# A minibinder for a GIY-YIG domain-containing protein

The target was a GIY-YIG domain-containing protein from Hyphomonadaceae.

Target sequence: MRDAGPAIWIYMLRCSNGAYYTGTYRGADVTVRVYEHNTRKFADSYTGRYLPVELAWCAASESIIDAVAFERQIKGWSRAKKDALIRGDYDALPALSRNRQQRNTSS

Starting minibinder: MSREEVEREIERLLEELDELARKKKEAHREFQRSLRESGSPEERKEAHKEYFRSVMRLFDEFDRVERELKRVRRR

None of these binders was made or tested; every structure and binding effect is a prediction.

## The inner faces of the two helices

The first candidate put A21K+F52G into the starting binder, which served as the template, or best design so far. The predicted change in binding was a large decrease, and no reliable complex emerged. A21, in helix 1, had sat against target Y90 and P94, while F52, in helix 2, had covered a patch including target I10, A59, A60 and F70. Lysine may have crowded the first site, and glycine both removed a broad ring and tends to weaken helices.

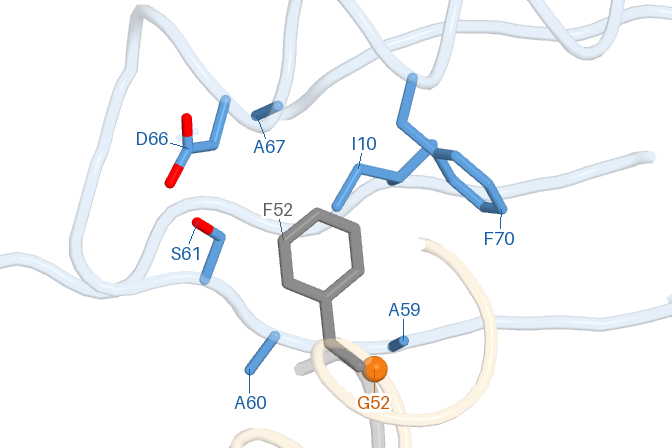
F52G, laid onto the template's pose near target I10, A60 and F70, with the old side chain gray, the new one orange and target residues blue. Throughout, dashed lines are the polar contacts of just the one model drawn; a bond that most other predictions lack is treated as absent in the text.

The L17M+K25N+V55S variant was predicted to bind far less tightly than the template, and its placement was uncertain. Binder L17 had touched target P94, K25 had formed a salt bridge with target D91, and V55 had rested on target F70. Asparagine lacks the charge for that bridge and serine is a poor partner for a ring, though no single cause could be isolated.

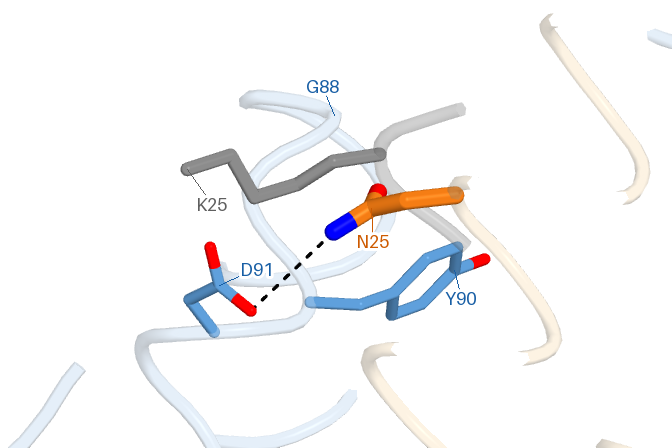
K25N beside target G88, Y90 and D91.

Were K25Y+H48M adopted, the target would be held much more weakly, according to the prediction. No dependable pose was found. The binder again gave up the charge facing target D91, and also exchanged the flat H48 ring, which had lain against target W9 and A60, for a flexible chain.

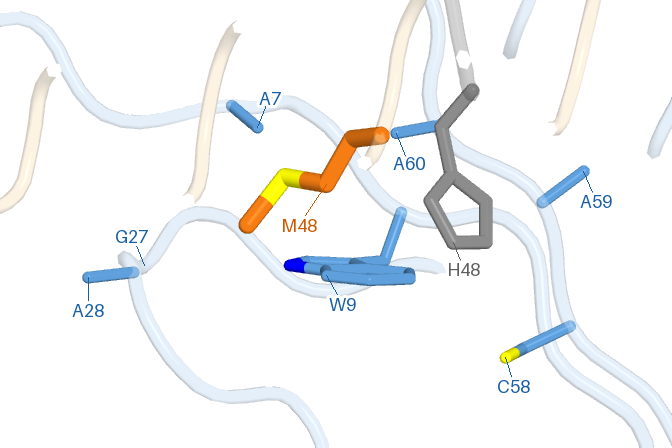
H48M near target W9, C58 and A60.

For E42D+F59M+F62L, computed binding dropped steeply and the binding mode was unresolved. Binder E42 had only met target A4, but F59 had nestled among target W77, K81, Y90 and L93, and F62 against target L93 and P94. Both ring replacements remained hydrophobic, so their shape may have been the difficulty.

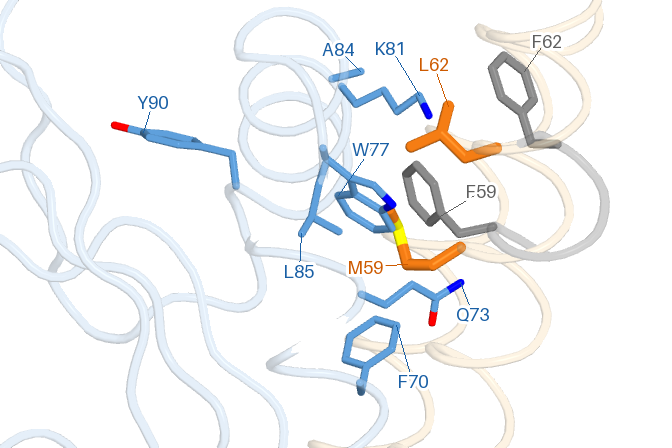
F59M+F62L near target W77, K81 and Y90.

## The surface from target L85 to Q101

The D18F+A21V candidate was expected to bind much less tightly, with no trustworthy pose. Phenylalanine could not reproduce the salt bridge from binder D18 to target R98, and valine added branched bulk against target Y90 and P94. As with lysine, position 21 may have lacked room, although neither mutation there was made alone.

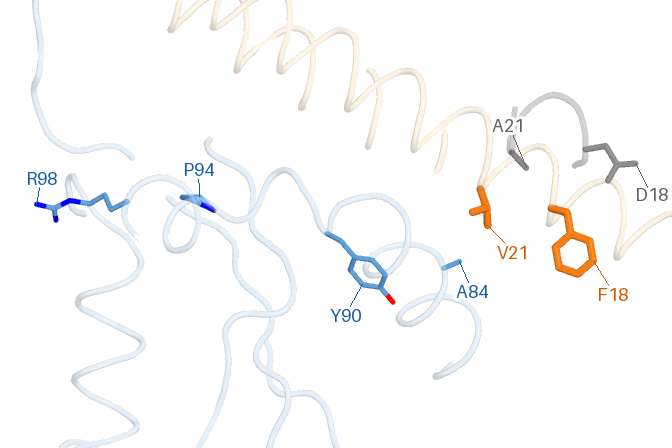
A21V+D18F near target Y90, P94 and R98.

With L14K+R73Q, the modelled hold on the target was far weaker and the complex ill defined. Binder L14 had leaned on target S97 and R98, and binder R73 had hydrogen-bonded to target Q101 and the S97 backbone. Lysine at position 14 might have been repelled by target R98, but the two mutations' effects could not be separated.

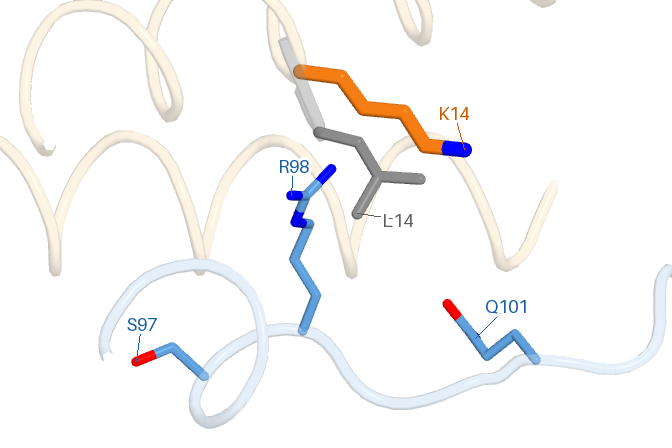
L14K beside target S97, R98 and Q101.

D18Q+K45R produced essentially no change in predicted binding, so the template stayed. Binder Q18 touched target P94 instead of pairing with R98, which found a new partner in binder E11. In helix 2, R45 left target A4 and A7 to lie against W9 and hydrogen-bond to the A28 backbone. The new contacts seemingly balanced the old, suggesting that binder D18 was dispensable.

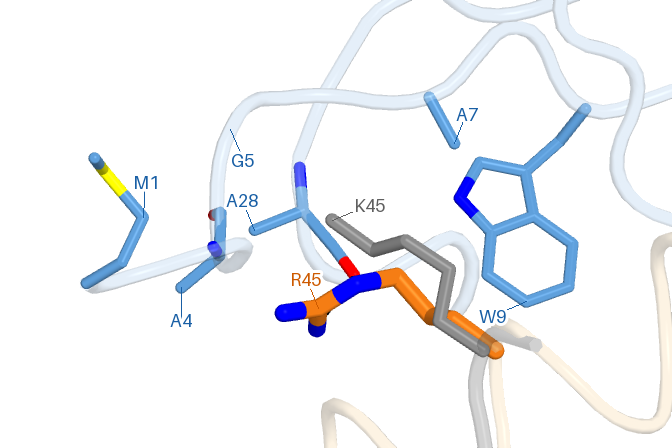
K45R near target A4, A7, W9 and A28.

The D18V+K24Y variant was predicted to bind far more tightly and became the template. Binder V18 only grazed target A92 and L96. Where K24 had touched target Y90, Y24 lay against target L85 and G88 and hydrogen-bonded to the L85 backbone. The pose shifted, moving binder L14 from target S97 and R98 to A95 and L96, and bringing binder K25 to target D89. Less charge on this partly nonpolar surface may have helped, but the credit belonged to the pair.

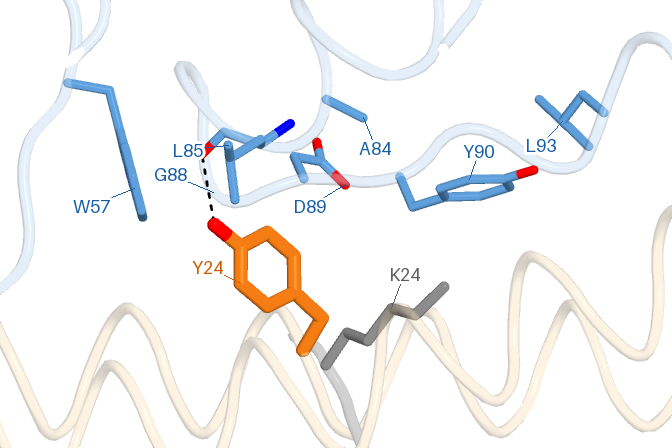
K24Y near target L85, G88 and Y90.

## Helix 2 and the rim of the interface

Adopting K25R+F59Y+D63N would, by prediction, loosen the hold on the target greatly. Binder R25 lost the salt bridge that K25 had made with target D89. Y59 kept target W77 and L85 but traded K81 for F70. Binder D63 had hydrogen-bonded to target Q73 and W77 and paired with K81, whereas neutral N63 scarcely reached Q73 and K81. The lost polar links were a plausible cause.

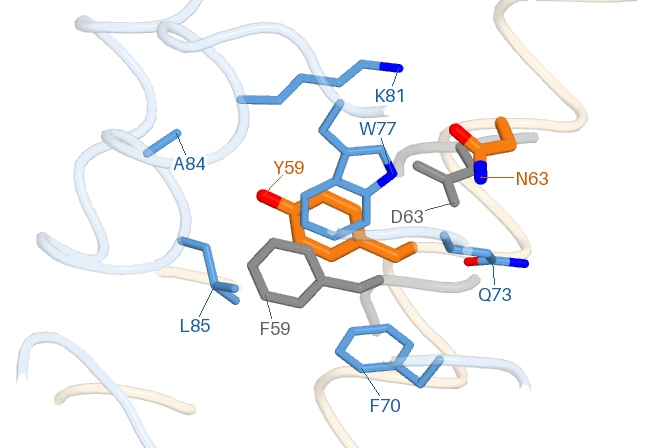
F59Y+D63N near target F70, Q73, W77 and K81.

The computed effect of P41W+F62Y was a large loss of binding. Binder P41 had made no lasting contact, while W41 reached target W9 and A28; Y62 touched target Y90 just as F62 had. The pose moved, drawing binder L14 back to target S97 and R98 and parting binder K25 from target D89. The added contacts evidently brought no net benefit.

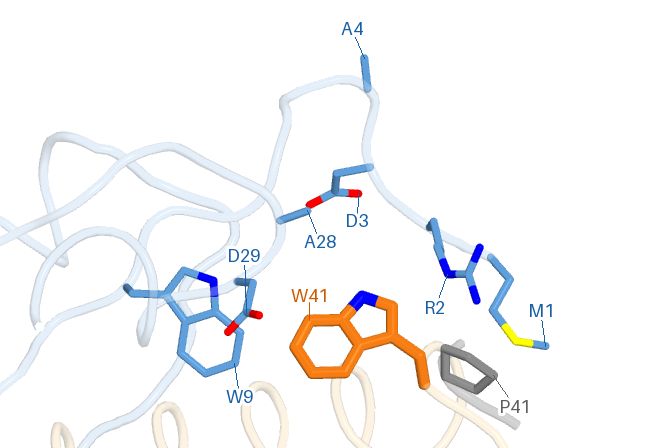
P41W near target W9, A28 and the N-terminal residues.

The M56Q+D60E candidate was modelled as binding much less tightly than the template. Binder position 56 turned polar and moved from target D66 to F70. E60 kept the charge of D60 but lost its hydrogen bond to target Q73, and binder E66 lost one to target Y90. Glutamine may have suited the aromatic surface poorly, and even a conservative lengthening could have spoiled a polar contact.

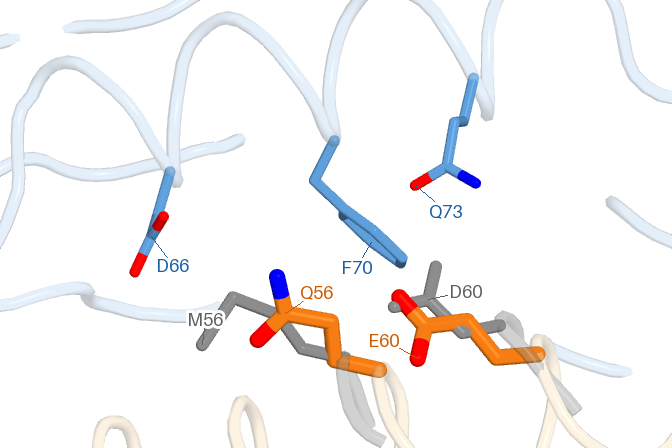
M56Q+D60E beside target D66, F70 and Q73.

With E11L+H48D in place, the target was expected to be held far more weakly, and no credible pose was obtained. Binder E11 had paired with target R103, which leucine could not do. Aspartate put a charge where binder H48 had fitted against target W9, C58 and A60, a largely nonpolar spot where shedding water would probably be costly.

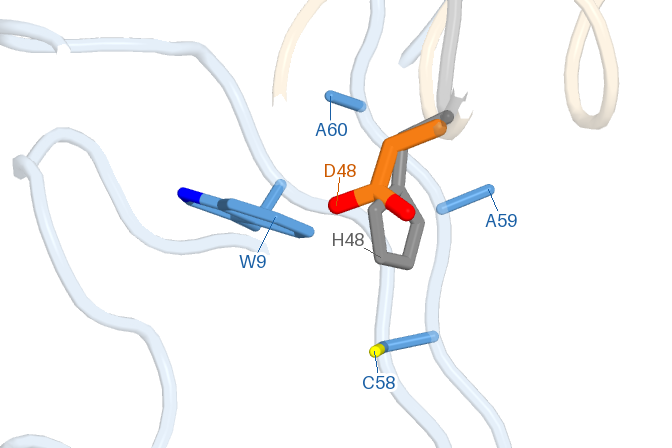
H48D, laid onto the template's pose, near target W9, C58 and A60.

For L14N+P41A, predicted binding fell sharply. Binder L14 had lain against target A95, L96 and N99, but N14 merely brushed A95. A41, like the proline, made no persistent contact. Lost hydrophobic burial at position 14 was a reasonable explanation, though removing proline could also have altered the start of helix 2.

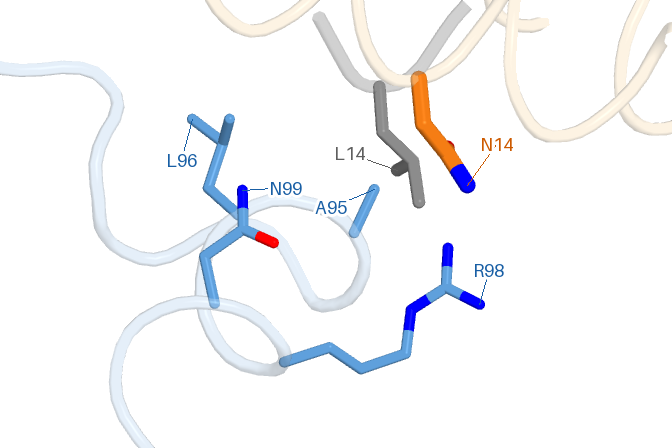
L14N near target A95, L96 and N99.

The P41I+E42Q variant was also predicted to bind much less tightly. Binder I41 skimmed target D3 and A4, and position 42 had no stable partner before or after. Farther away, binder L14 and K25 lost contacts. The local changes did not explain so large an effect, but every replacement of binder P41 had accompanied a loss, hinting at a structural role.

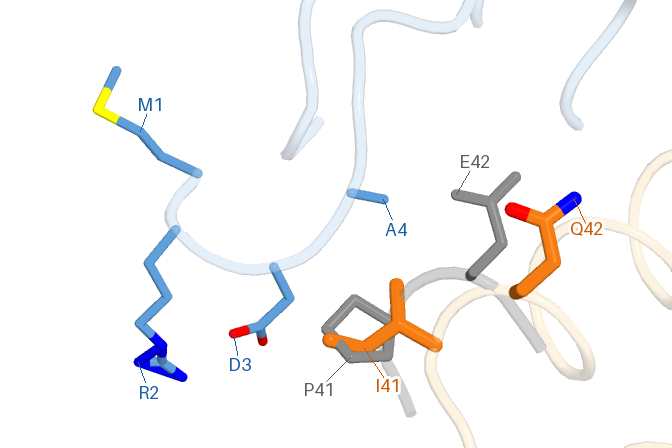
P41I+E42Q near target D3 and A4.

## Around target W77, Y90 and S97

Should Y24L+F59H+R73Q be adopted, the prediction ran, the target would be held more tightly; this candidate became the template. Binder L24 gave up the tyrosine's hydrogen bond to target L85 and settled against target Y90. H59 kept target W77, exchanged K81 and L85 for F70 and Y90, and hydrogen-bonded to Y90. Binder Q73 rested on target R98, where the arginine had made only glancing contacts nearby. The pose shifted, bringing binder L17 and V18 onto target P94.

A compact ring with polar nitrogens plausibly suited this aromatic pocket, though its contribution was not isolated. R73Q had earlier appeared in a much weaker candidate, so its partner mutations or the template evidently mattered.

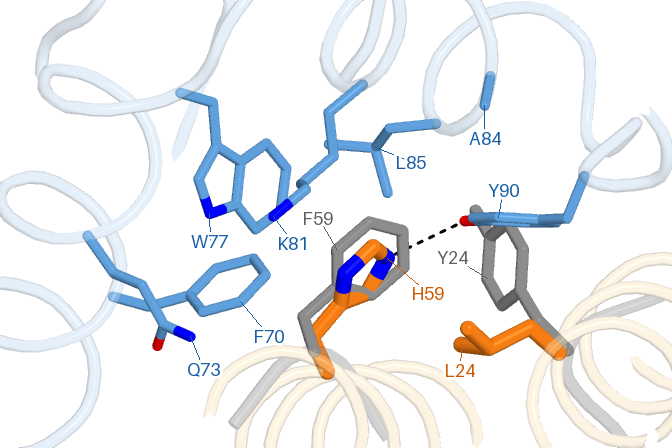
F59H+Y24L near target F70, W77, L85 and Y90.

L14F+Q73N left computed binding about unchanged and was not carried forward. Binder F14 retained target R98 and added P94, while N73 left target R98 for Q101, hydrogen-bonding to its backbone. Position 14 thus seemed to tolerate a larger hydrophobic group, although the extra contact brought no overall gain.

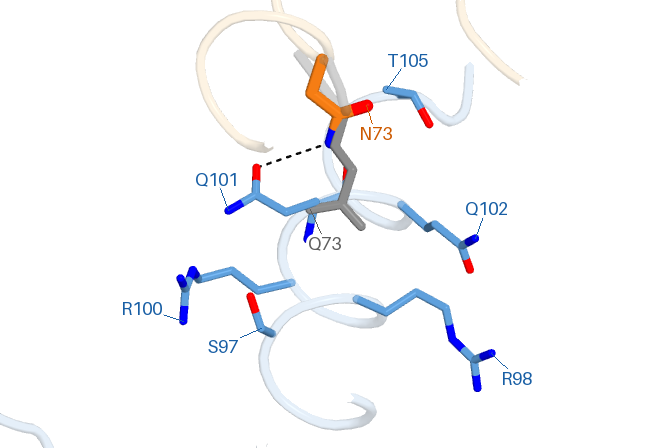
Q73N near target R98 and Q101.

The D60T+F62Y variant was predicted to bind more tightly and became the template. Binder T60 only grazed target Q73, as D60 had in the preceding template, and Y62 lay against target K81 and L93 like the phenylalanine. Elsewhere, binder K25 gained contact with target D91, and E42 with target A4. These small differences did not clearly explain the gain. F62Y had accompanied a large loss alongside P41W, so it was no general improvement.

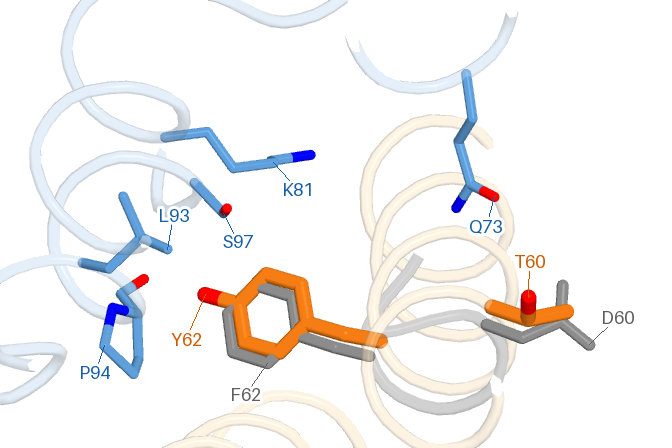
F62Y+D60T near target Q73, K81 and L93.

Taking up D63I+E66P would leave the target held far more weakly in the model. Binder I63 touched target W77 but forfeited the aspartate's hydrogen bonds to target Q73 and W77 and its salt bridge to K81. P66 lost the glutamate's links to target K81 and S97. That lysine was stripped of its acidic partners, and proline probably also distorted helix 2.

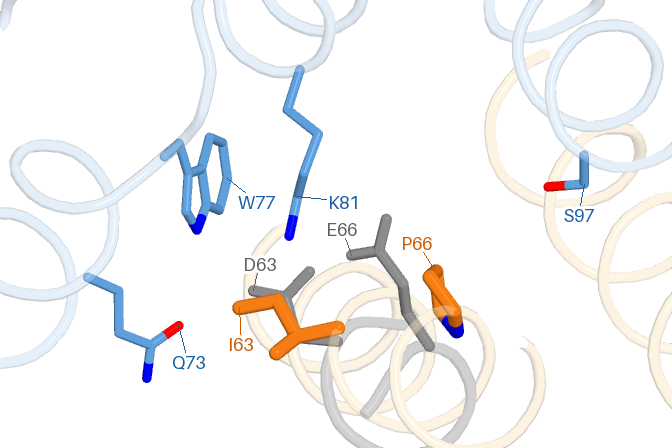
D63I+E66P beside target Q73, W77, K81 and S97.

For H28Q+E42A+Y51F, the predicted change was a decrease in binding, milder than the other losses, and the template stayed. Binder Q28 remained against target G88 and gained a hydrogen bond to the L85 backbone, while A42 lost target A4. F51 still touched target W57 and A59 but lacked the hydroxyl that had bonded to W57. The losses apparently outweighed the gain.

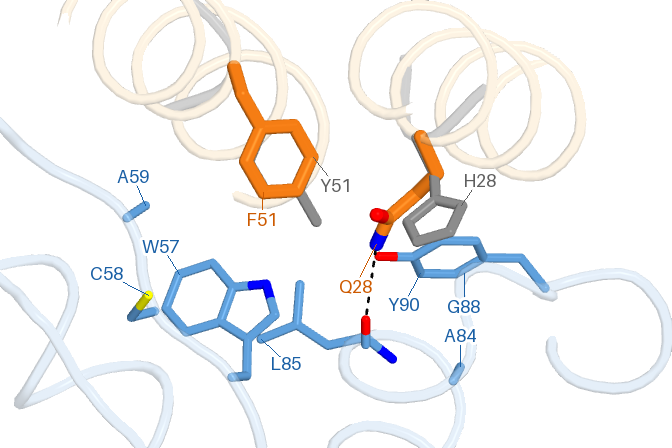
Y51F+H28Q near target W57, A59, L85 and G88.

## The whole interface

The best design was the D60T+F62Y candidate, which differed from the start by D18V+K24L+F59H+D60T+F62Y+R73Q. It had a confidently modelled interface and was predicted to bind far more tightly than the starting binder.

Final sequence: MSREEVEREIERLLEELVELARKLKEAHREFQRSLRESGSPEERKEAHKEYFRSVMRLHTEYDRVERELKRVQRR

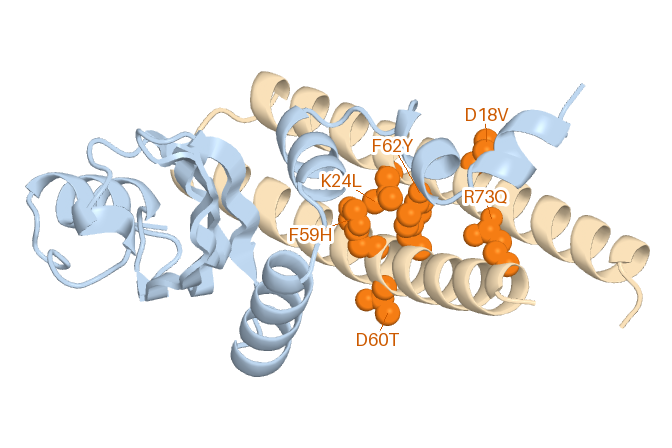
The final complex, with the target pale blue, the binder pale orange and side chains that differ from the start as orange spheres.

Because mutations always came in groups, the preferences of single positions remained inferences. On binder helix 2, the predictions favored a core of rings: H48 against target W9 and C58, Y51 bonding to target W57, F52 across target I10, A60 and F70, H59 among target F70, W77 and Y90, and an aromatic residue at 62 beside target L93. Hydrophobic V55 and M56 covered target F70, and acidic D63 and E66 paired with target K81.

On binder helix 1, they favored hydrophobic residues at 14, 17, 18 and 24 along target Y90, P94 and R98, a small alanine at 21, and lysine at 25 facing target D91.

The predictions disfavored candidates that removed the binder's core rings or its acids facing target K81, enlarged A21, made position 14 or 56 polar, replaced K25 or P41, or put proline inside helix 2. Added contacts alone were a poor guide to what they preferred.